# Mutating a minibinder against a BrnT family toxin

The target is a bacterial BrnT family toxin: MNHLTFEWDSAKDASNLMKHGVSFSEAKTVFTDEFARLIADPDHSEDEDRFLLLGTSINSRLLVVCHCIREGEVIRVISARKADKRERKVYEGYRNA

The starting minibinder is: EKVIFNLNEKGSKVKSKTLEVPVGTKIVDAVKKYLPKEVVKKLPKDAKLTPKGKFAFSEPLPDNKPKRVLLYISRRKDDKDKARVYIFLIQ

Modelled complex:
Amino acid sequence: MNHLTFEWDSAKDASNLMKHGVSFSEAKTVFTDEFARLIADPDHSEDEDRFLLLGTSINSRLLVVCHCIREGEVIRVISARKADKRERKVYEGYRNA
Amino acid sequence: EKVIFNLNEKGSKVKSKTLEVPVGTKIVDAVKKYLPKEVVKKLPKDAKLTPKGKFAFSEPLPDNKPKRVLLYISRRKDDKDKARVYIFLIQ
Repeated sequence: MNHLTFEWDSAKDASNLMKHGVSFSEAKTVFTDEFARLIADPDHSEDEDRFLLLGTSINSRLLVVCHCIREGEVIRVISARKADKRERKVYEGYRNA
Repeated sequence: EKVIFNLNEKGSKVKSKTLEVPVGTKIVDAVKKYLPKEVVKKLPKDAKLTPKGKFAFSEPLPDNKPKRVLLYISRRKDDKDKARVYIFLIQ
């Protein structure tokens, strides 16, 4: 009965799809990957803490999803992109151990 | 503009908790009564909440319940003596 609740800016979603080929609708599905790795984002702004989730989407792509937690435990998706080689090695090493 | 939706999966359950905890509290002490013992054992034993907030932890437990834990620690910009802790237990 409990759910994860997401929000995002529609203009940012469109921009992220154009720039990175990843929609936020796909990005949220990374939260269903039981092997996803959660990391604090070292490049935070003064206005909010940001976090990275490294994991596989429902489309079988390994993504990095930048997000923050807003009031009411709402996950705000900020950006998403495909993982690079180093990030893939980290994820694959964990999952294959 | 915001898009809000809920993700339901058959058999999936999420328990969540939000805490306000004094800076300087050990992370383990702040969260241990809300987390499985297996997860608590994997947290840094002596790490403390800081005014910078920057801590994240996830634990994939495919053989246990819940299946994974997401732990976020964020700063309070309006109160530098407190940190906000978000806990998600996902089944």

Every structure and binding outcome here is a computer prediction, not a measurement.

## V14->Y/F88->K

Binder V14, on strand 2, rests against target H3 and L4, while F88, on strand 5, meets target L4 and E73. Does V14->Y/F88->K affect binding?

It seems to: predicted binding weakens. Y14 finds no stable partner, and K88 contacts target I69 and hydrogen-bonds to the E73 backbone. Both positions let go of target L4, so lost hydrophobic contact is a plausible cause, though neither mutation is tested alone. The starting design remains the parent sequence, from which the next variant is made.

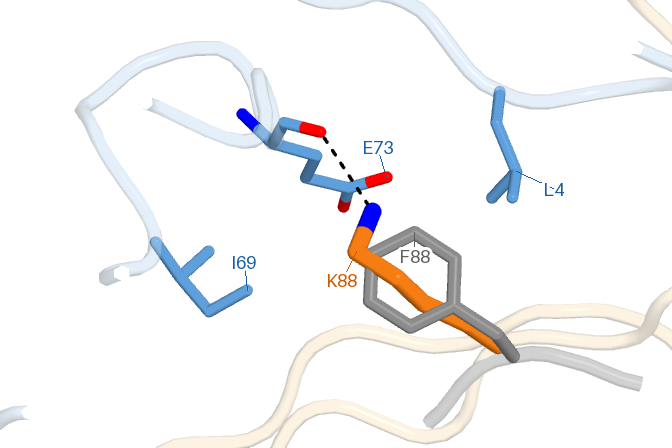
F88->K beside target L4, I69 and E73, with the old side chain gray, the new one orange and target residues blue. The close-ups each come from a single predicted structure, whose polar contacts are dashed; a bond that most other predictions lack is treated as absent in the text.

## Y72->R

On binder strand 4, Y72 nestles among target L38, F51, H67 and I69 and hydrogen-bonds to H67. How does predicted affinity change with Y72->R?

It falls sharply, and the variant is dropped. The binder can no longer be placed reliably, so its new contacts are unknown. This largely hydrophobic patch probably suits an aromatic ring much better than a flexible, charged side chain.

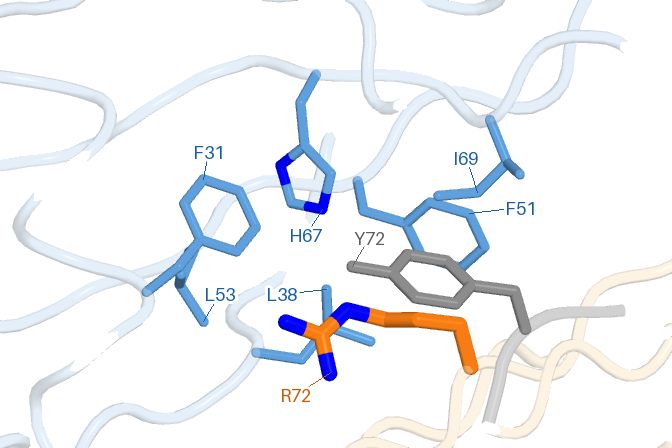
Y72->R with target F31, L38, F51, L53, H67 and I69.

## V3->I/R68->K

Binder V3, on strand 1, leans on target W8. R68, on strand 4, touches target E34 and hydrogen-bonds to the backbone of F31 and D33. Is binding tighter or looser after V3->I/R68->K?

Neither, really, in the prediction, so the parent sequence stays. I3 keeps target W8 and adds a backbone hydrogen bond to it, while K68 keeps target E34 but loses arginine's hydrogen bonds. The changes may offset each other, or each may matter little.

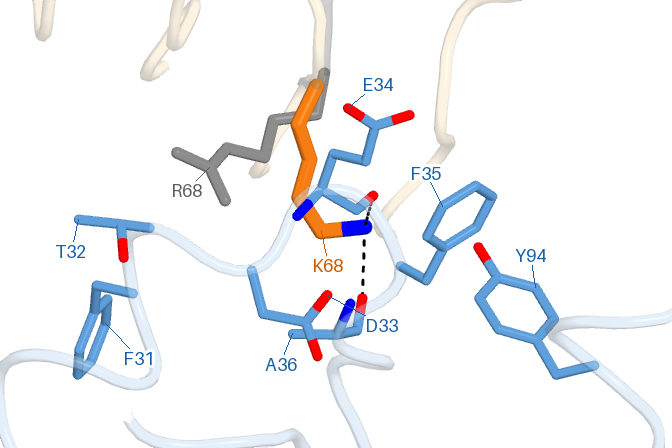
R68->K with target residues F31 through A36 and Y94.

## K52->E

K52 lies in a binder loop and only grazes target D49. Is K52->E predicted to improve on the parent sequence?

No, the two are roughly equal, and the mutation is not kept. E52 makes no lasting contact with the target, which suggests the position is too peripheral for a charge reversal to matter.

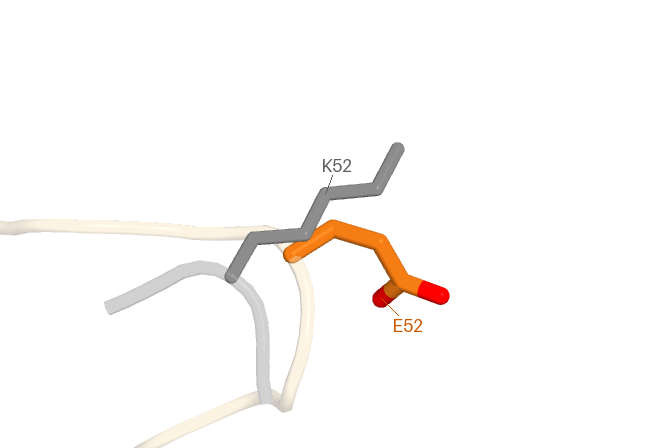
K52->E, with no target residue near enough to draw.

## F55->L/Y86->L

Binder F55, on strand 3, brushes target A40 and F51, and Y86, on strand 5, lies against target I69. Would the binder bind better or worse after F55->L/Y86->L?

Neither: binding is expected to be similar. L55 stays marginal, and L86 touches target I69 and E73. The interface apparently needs neither aromatic ring when leucine stands in. The parent sequence is unchanged.

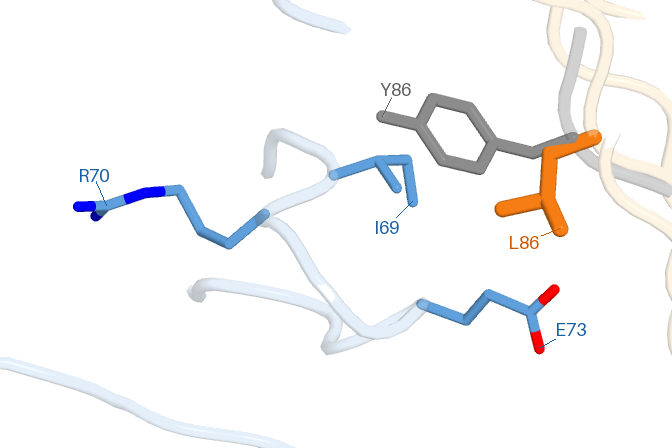
Y86->L with target I69, R70 and E73.

## K13->E/K77->R

Binder K13, on strand 2, skims target M1 and N2, while loop residue K77 contacts target D47. Is K13->E/K77->R beneficial, detrimental or neutral?

Neutral, as computed, and neither mutation is kept. E13 remains at the fringe. R77 touches target D47 and E48 and hydrogen-bonds to the backbone from E46 to E48. Such bonds to a polar loop may gain little because they replace bonds to water.

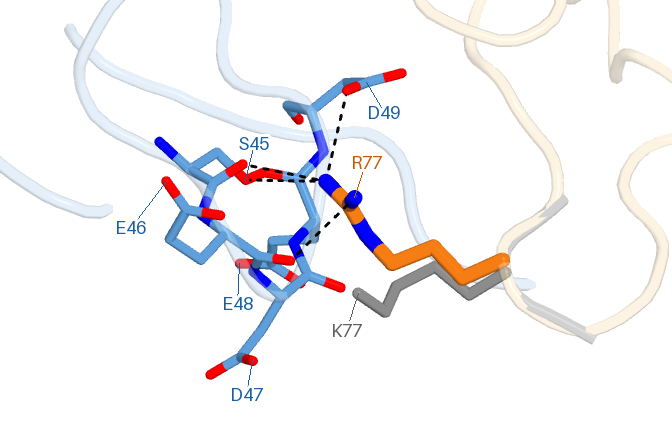
K77->R with target residues S45 through D49.

## L7->I

L7, on binder strand 1, makes only glancing contact with target H3, L4 and T32. Does L7->I affect predicted binding?

It doesn't appear to, and the parent sequence stands. I7 sits more firmly against target L4 and T32, but exchanging hydrophobic side chains of the same size probably changes little overall.

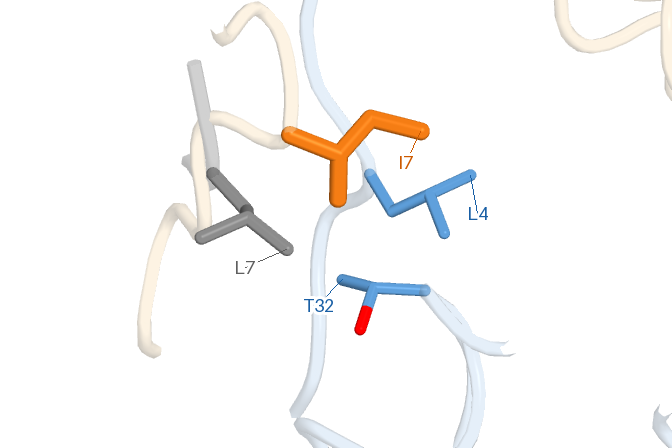
L7->I with target L4 and T32, the old binder laid onto the new pose.

## K67->G

K67, in the binder loop just before strand 4, lightly touches target E34. What happens to predicted affinity with K67->G?

It rises, and this variant becomes the parent sequence. G67 still hardly meets target E34, so its own contacts do not explain the gain. Elsewhere, binder R68 gains contact with target D33 and binder K54 bonds to the target D41 backbone, while binder P60 leaves target Y94. Glycine's backbone freedom may let the loop settle more comfortably.

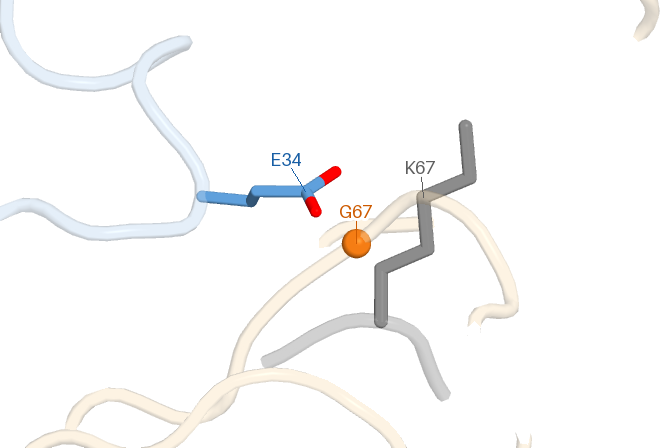
K67->G with target E34.

## V14->A/R68->K

Binder V14 now shares a backbone hydrogen bond with target M1 and touches H3 and L4. Binder R68 bonds to the backbone of target F31 and T32 and lies along T32 to E34. Does V14->A/R68->K make binding tighter or looser?

Neither, by the prediction, and the pair is left behind. A14 retains target M1 and L4 but loses H3. K68 bonds to the backbone of target F31 and D33 and touches D33 and E34. Both replacements seem to preserve enough of the original roles.

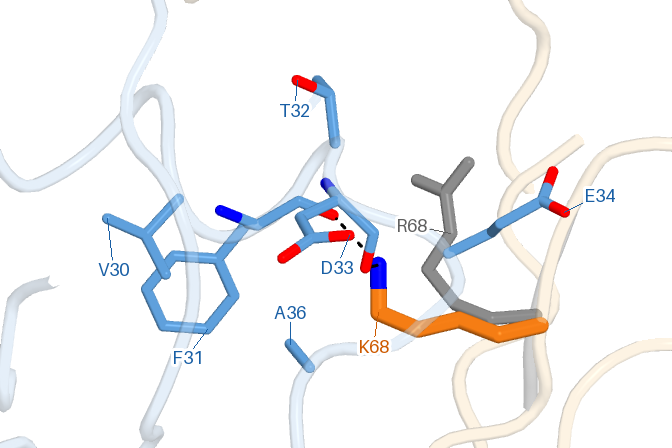
R68->K with target residues V30 through E34 and A36.

## K13->N/R68->K

Binder K13 sits just within reach of target M1 and N2, and binder R68 engages the target from F31 to E34. Is K13->N/R68->K a predicted improvement?

No, it is about level, so the parent sequence holds. N13 stays peripheral, and K68 again bonds to the backbone of target F31 and D33. Lysine appears able to take over from arginine as a donor to these carbonyls.

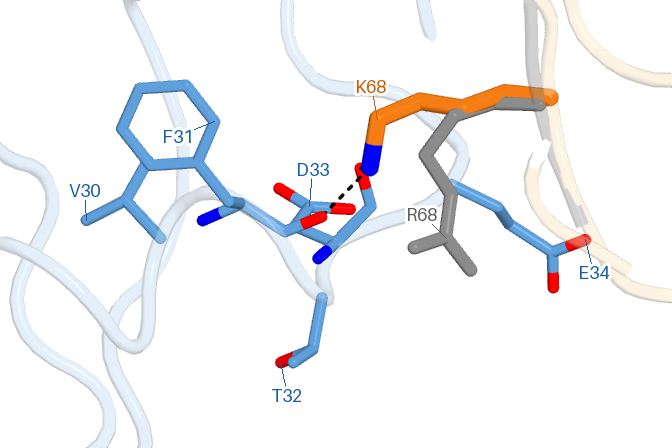
R68->K with target V30, F31, T32, D33 and E34.

## N8->Q/K54->R

Binder N8, on strand 1, grazes target N2. K54, on strand 3, bonds to the target D41 backbone and touches D49. Would binding be better or worse with N8->Q/K54->R?

It is predicted to be much the same, and neither mutation is carried forward. Q8 remains marginal. R54 keeps lysine's contacts and adds contact with target P42, a hydrogen bond to S45 and a salt bridge with D49. The cost of immobilizing a long side chain may cancel these additions.

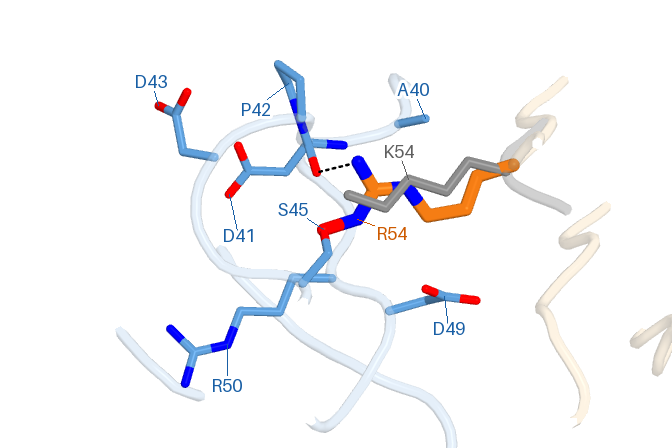
K54->R with target residues including D41, P42, S45 and D49.

## S74->T

S74, on binder strand 4, sits against target D49. Which describes S74->T: beneficial, detrimental or neutral?

Neutral, in the modelled complex. T74 keeps target D49 and also reaches F51, but one extra methyl group probably buries too little surface to count. The parent sequence keeps serine.

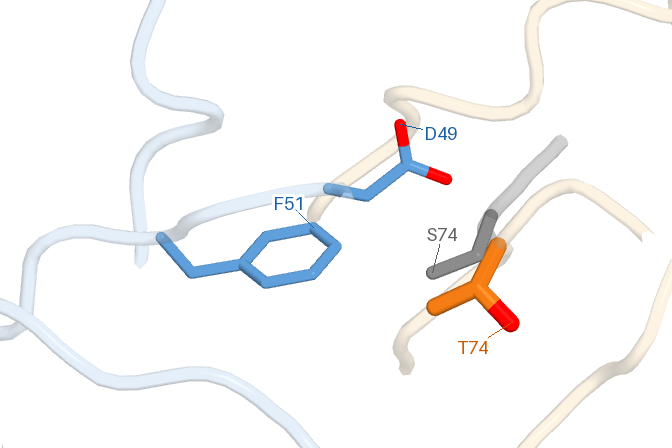
S74->T with target D49 and F51.

## L7->I/L70->V

In this parent sequence, binder L7 touches target L4 and shares a backbone hydrogen bond with N2. L70, on binder strand 4, presses against target F31 and L38. Does L7->I/L70->V change binding?

It seems to: computed binding weakens, and the variant is set aside. I7 loses the backbone bond and keeps only faint contacts, while V70 leaves target F31 and scarcely reaches L38. Valine may be too short for this patch. L7->I alone is neutral on the earlier parent sequence, which points toward L70->V without isolating it.

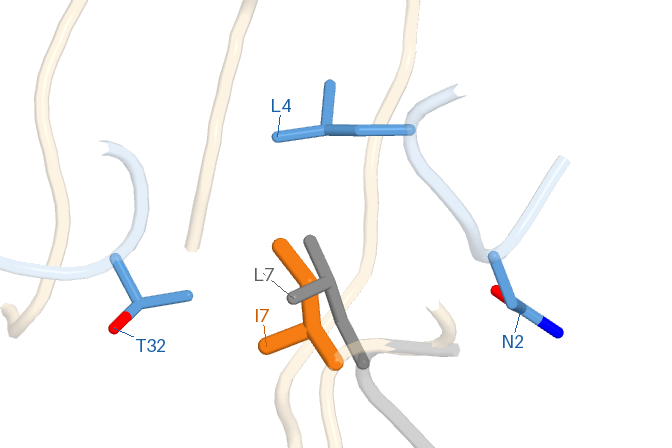
L7->I with target N2, L4 and T32.

## N8->K/S12->K

Binder N8 has slight contact with target N2, as does binder loop residue S12 with target M1 and N2. How does predicted affinity respond to N8->K/S12->K?

It rises, and both mutations join the parent sequence. K8 rests against target N2, while K12 only brushes target N2 and E34. Farther away, the backbone of binder E1 gains hydrogen bonds to target D9 and S10, and binder K2 meets target E7. Better pairing with the target's N-terminal strand may explain the gain, which cannot be assigned to either lysine alone.

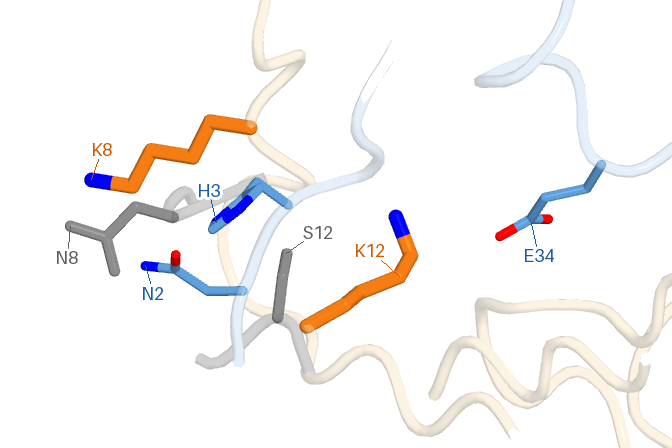
N8->K/S12->K with target N2, H3 and E34, the old binder laid onto the new pose.

## E1->R/F55->L

E1, at the binder's N-terminus, hydrogen-bonds through its backbone to target D9 and S10. Binder F55 skims target A40 and F51. Tighter or looser after E1->R/F55->L?

Much looser, by the prediction, and the variant is discarded. No trustworthy bound arrangement emerges, so contacts cannot explain the loss. F55->L is tolerated alongside Y86->L, which casts suspicion on the charge reversal at position 1, although the combination could be responsible.

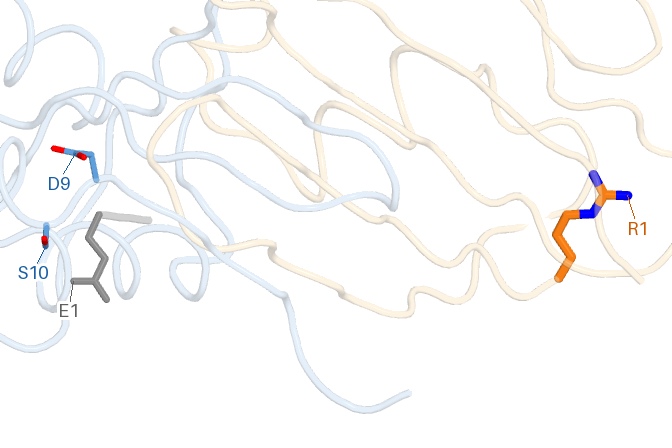
E1->R with target D9 and S10, the variant laid onto the earlier design's pose.

## A56->S/R68->Q

A56, on binder strand 3, tucks against target L38, I39, A40 and F51. Binder R68 bonds to the target F31 backbone and touches T32 and E34. Is A56->S/R68->Q expected to beat the parent sequence?

No, it is a large predicted step backward, with no dependable placement on the target, and it is not kept. Serine may bury an unpaired hydroxyl in a hydrophobic patch, and glutamine removes a positive charge beside acidic target residues. Either or both could be at fault.

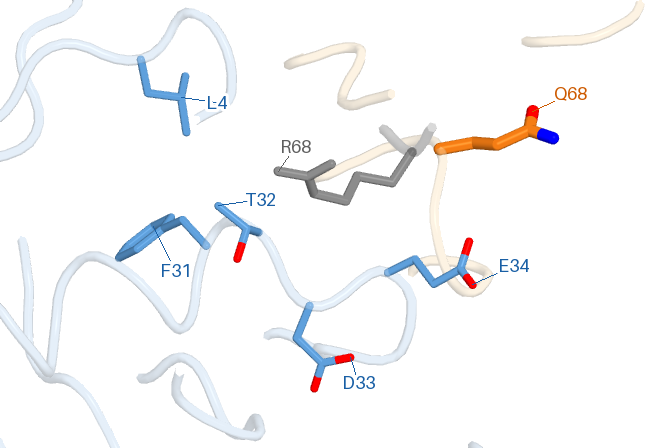
R68->Q with target L4 and F31 through E34.

## I4->L

I4, on binder strand 1, lightly contacts target T5, F6 and E7. Would the binder bind better or worse after I4->L?

Worse, according to the prediction, so isoleucine stays. L4 of the binder settles against target H3 and T5. Binder E1 trades its bonds to target D9 and S10 for a backbone bond to W8, and binder V3 now pairs with target F6. The strand appears to slip along its partner, perhaps because beta-branched isoleucine holds the earlier alignment better.

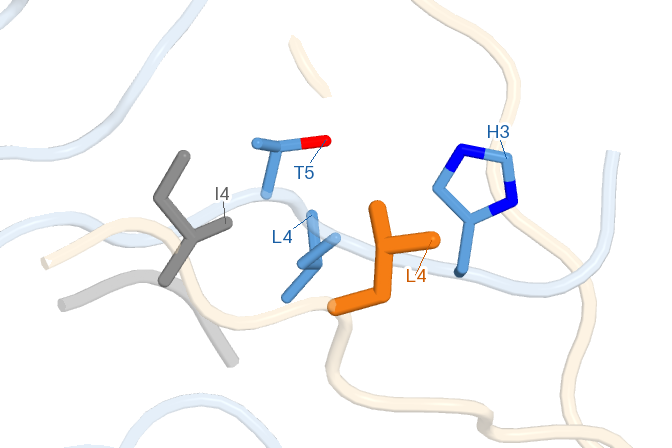
I4->L with target H3, L4 and T5, the old binder laid onto the new pose.

## What this target wants from a binder

The best design overall carries N8->K/S12->K/K67->G and is predicted to bind far better than the start, with a confidently modelled interface.

Its sequence is: EKVIFNLKEKGKKVKSKTLEVPVGTKIVDAVKKYLPKEVVKKLPKDAKLTPKGKFAFSEPLPDNKPGRVLLYISRRKDDKDKARVYIFLIQ

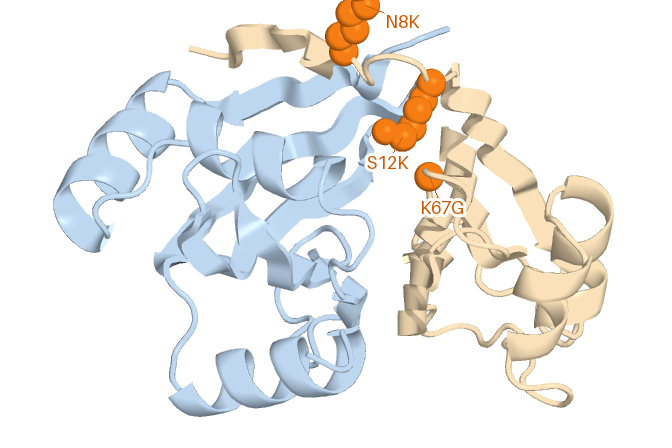
The final complex, with the target pale blue, the binder pale orange and side chains that differ from the start as orange spheres.

The predictions favor a snug, mostly nonpolar cover over target L38, F51 and I69. The binder supplies it with small A56, longer L70 and aromatic Y72, which also hydrogen-bonds to target H67. Hydrophobic F88 extends this cover to target L4.

They also favor backbone pairing between binder residues 1 to 9 and the target from N2 to S10, in the alignment seen with binder E1, I4 and the lysine pair at 8 and 12. Glycine is preferred to lysine at binder position 67.

Around the rim, binder S16 and T18 hydrogen-bond to target E73, and positively charged K54, R68, R75 and K77 face acidic target loops. Variants exchanging lysine and arginine at 54, 68 or 77 are predicted to bind about equally, even when they add contacts.

The predictions most clearly disfavor arginine at binder position 72, and they also disfavor leucine at 4. The pairs V14->Y/F88->K and L7->I/L70->V, and especially E1->R/F55->L and A56->S/R68->Q, are best avoided too, though the blame within each pair remains uncertain.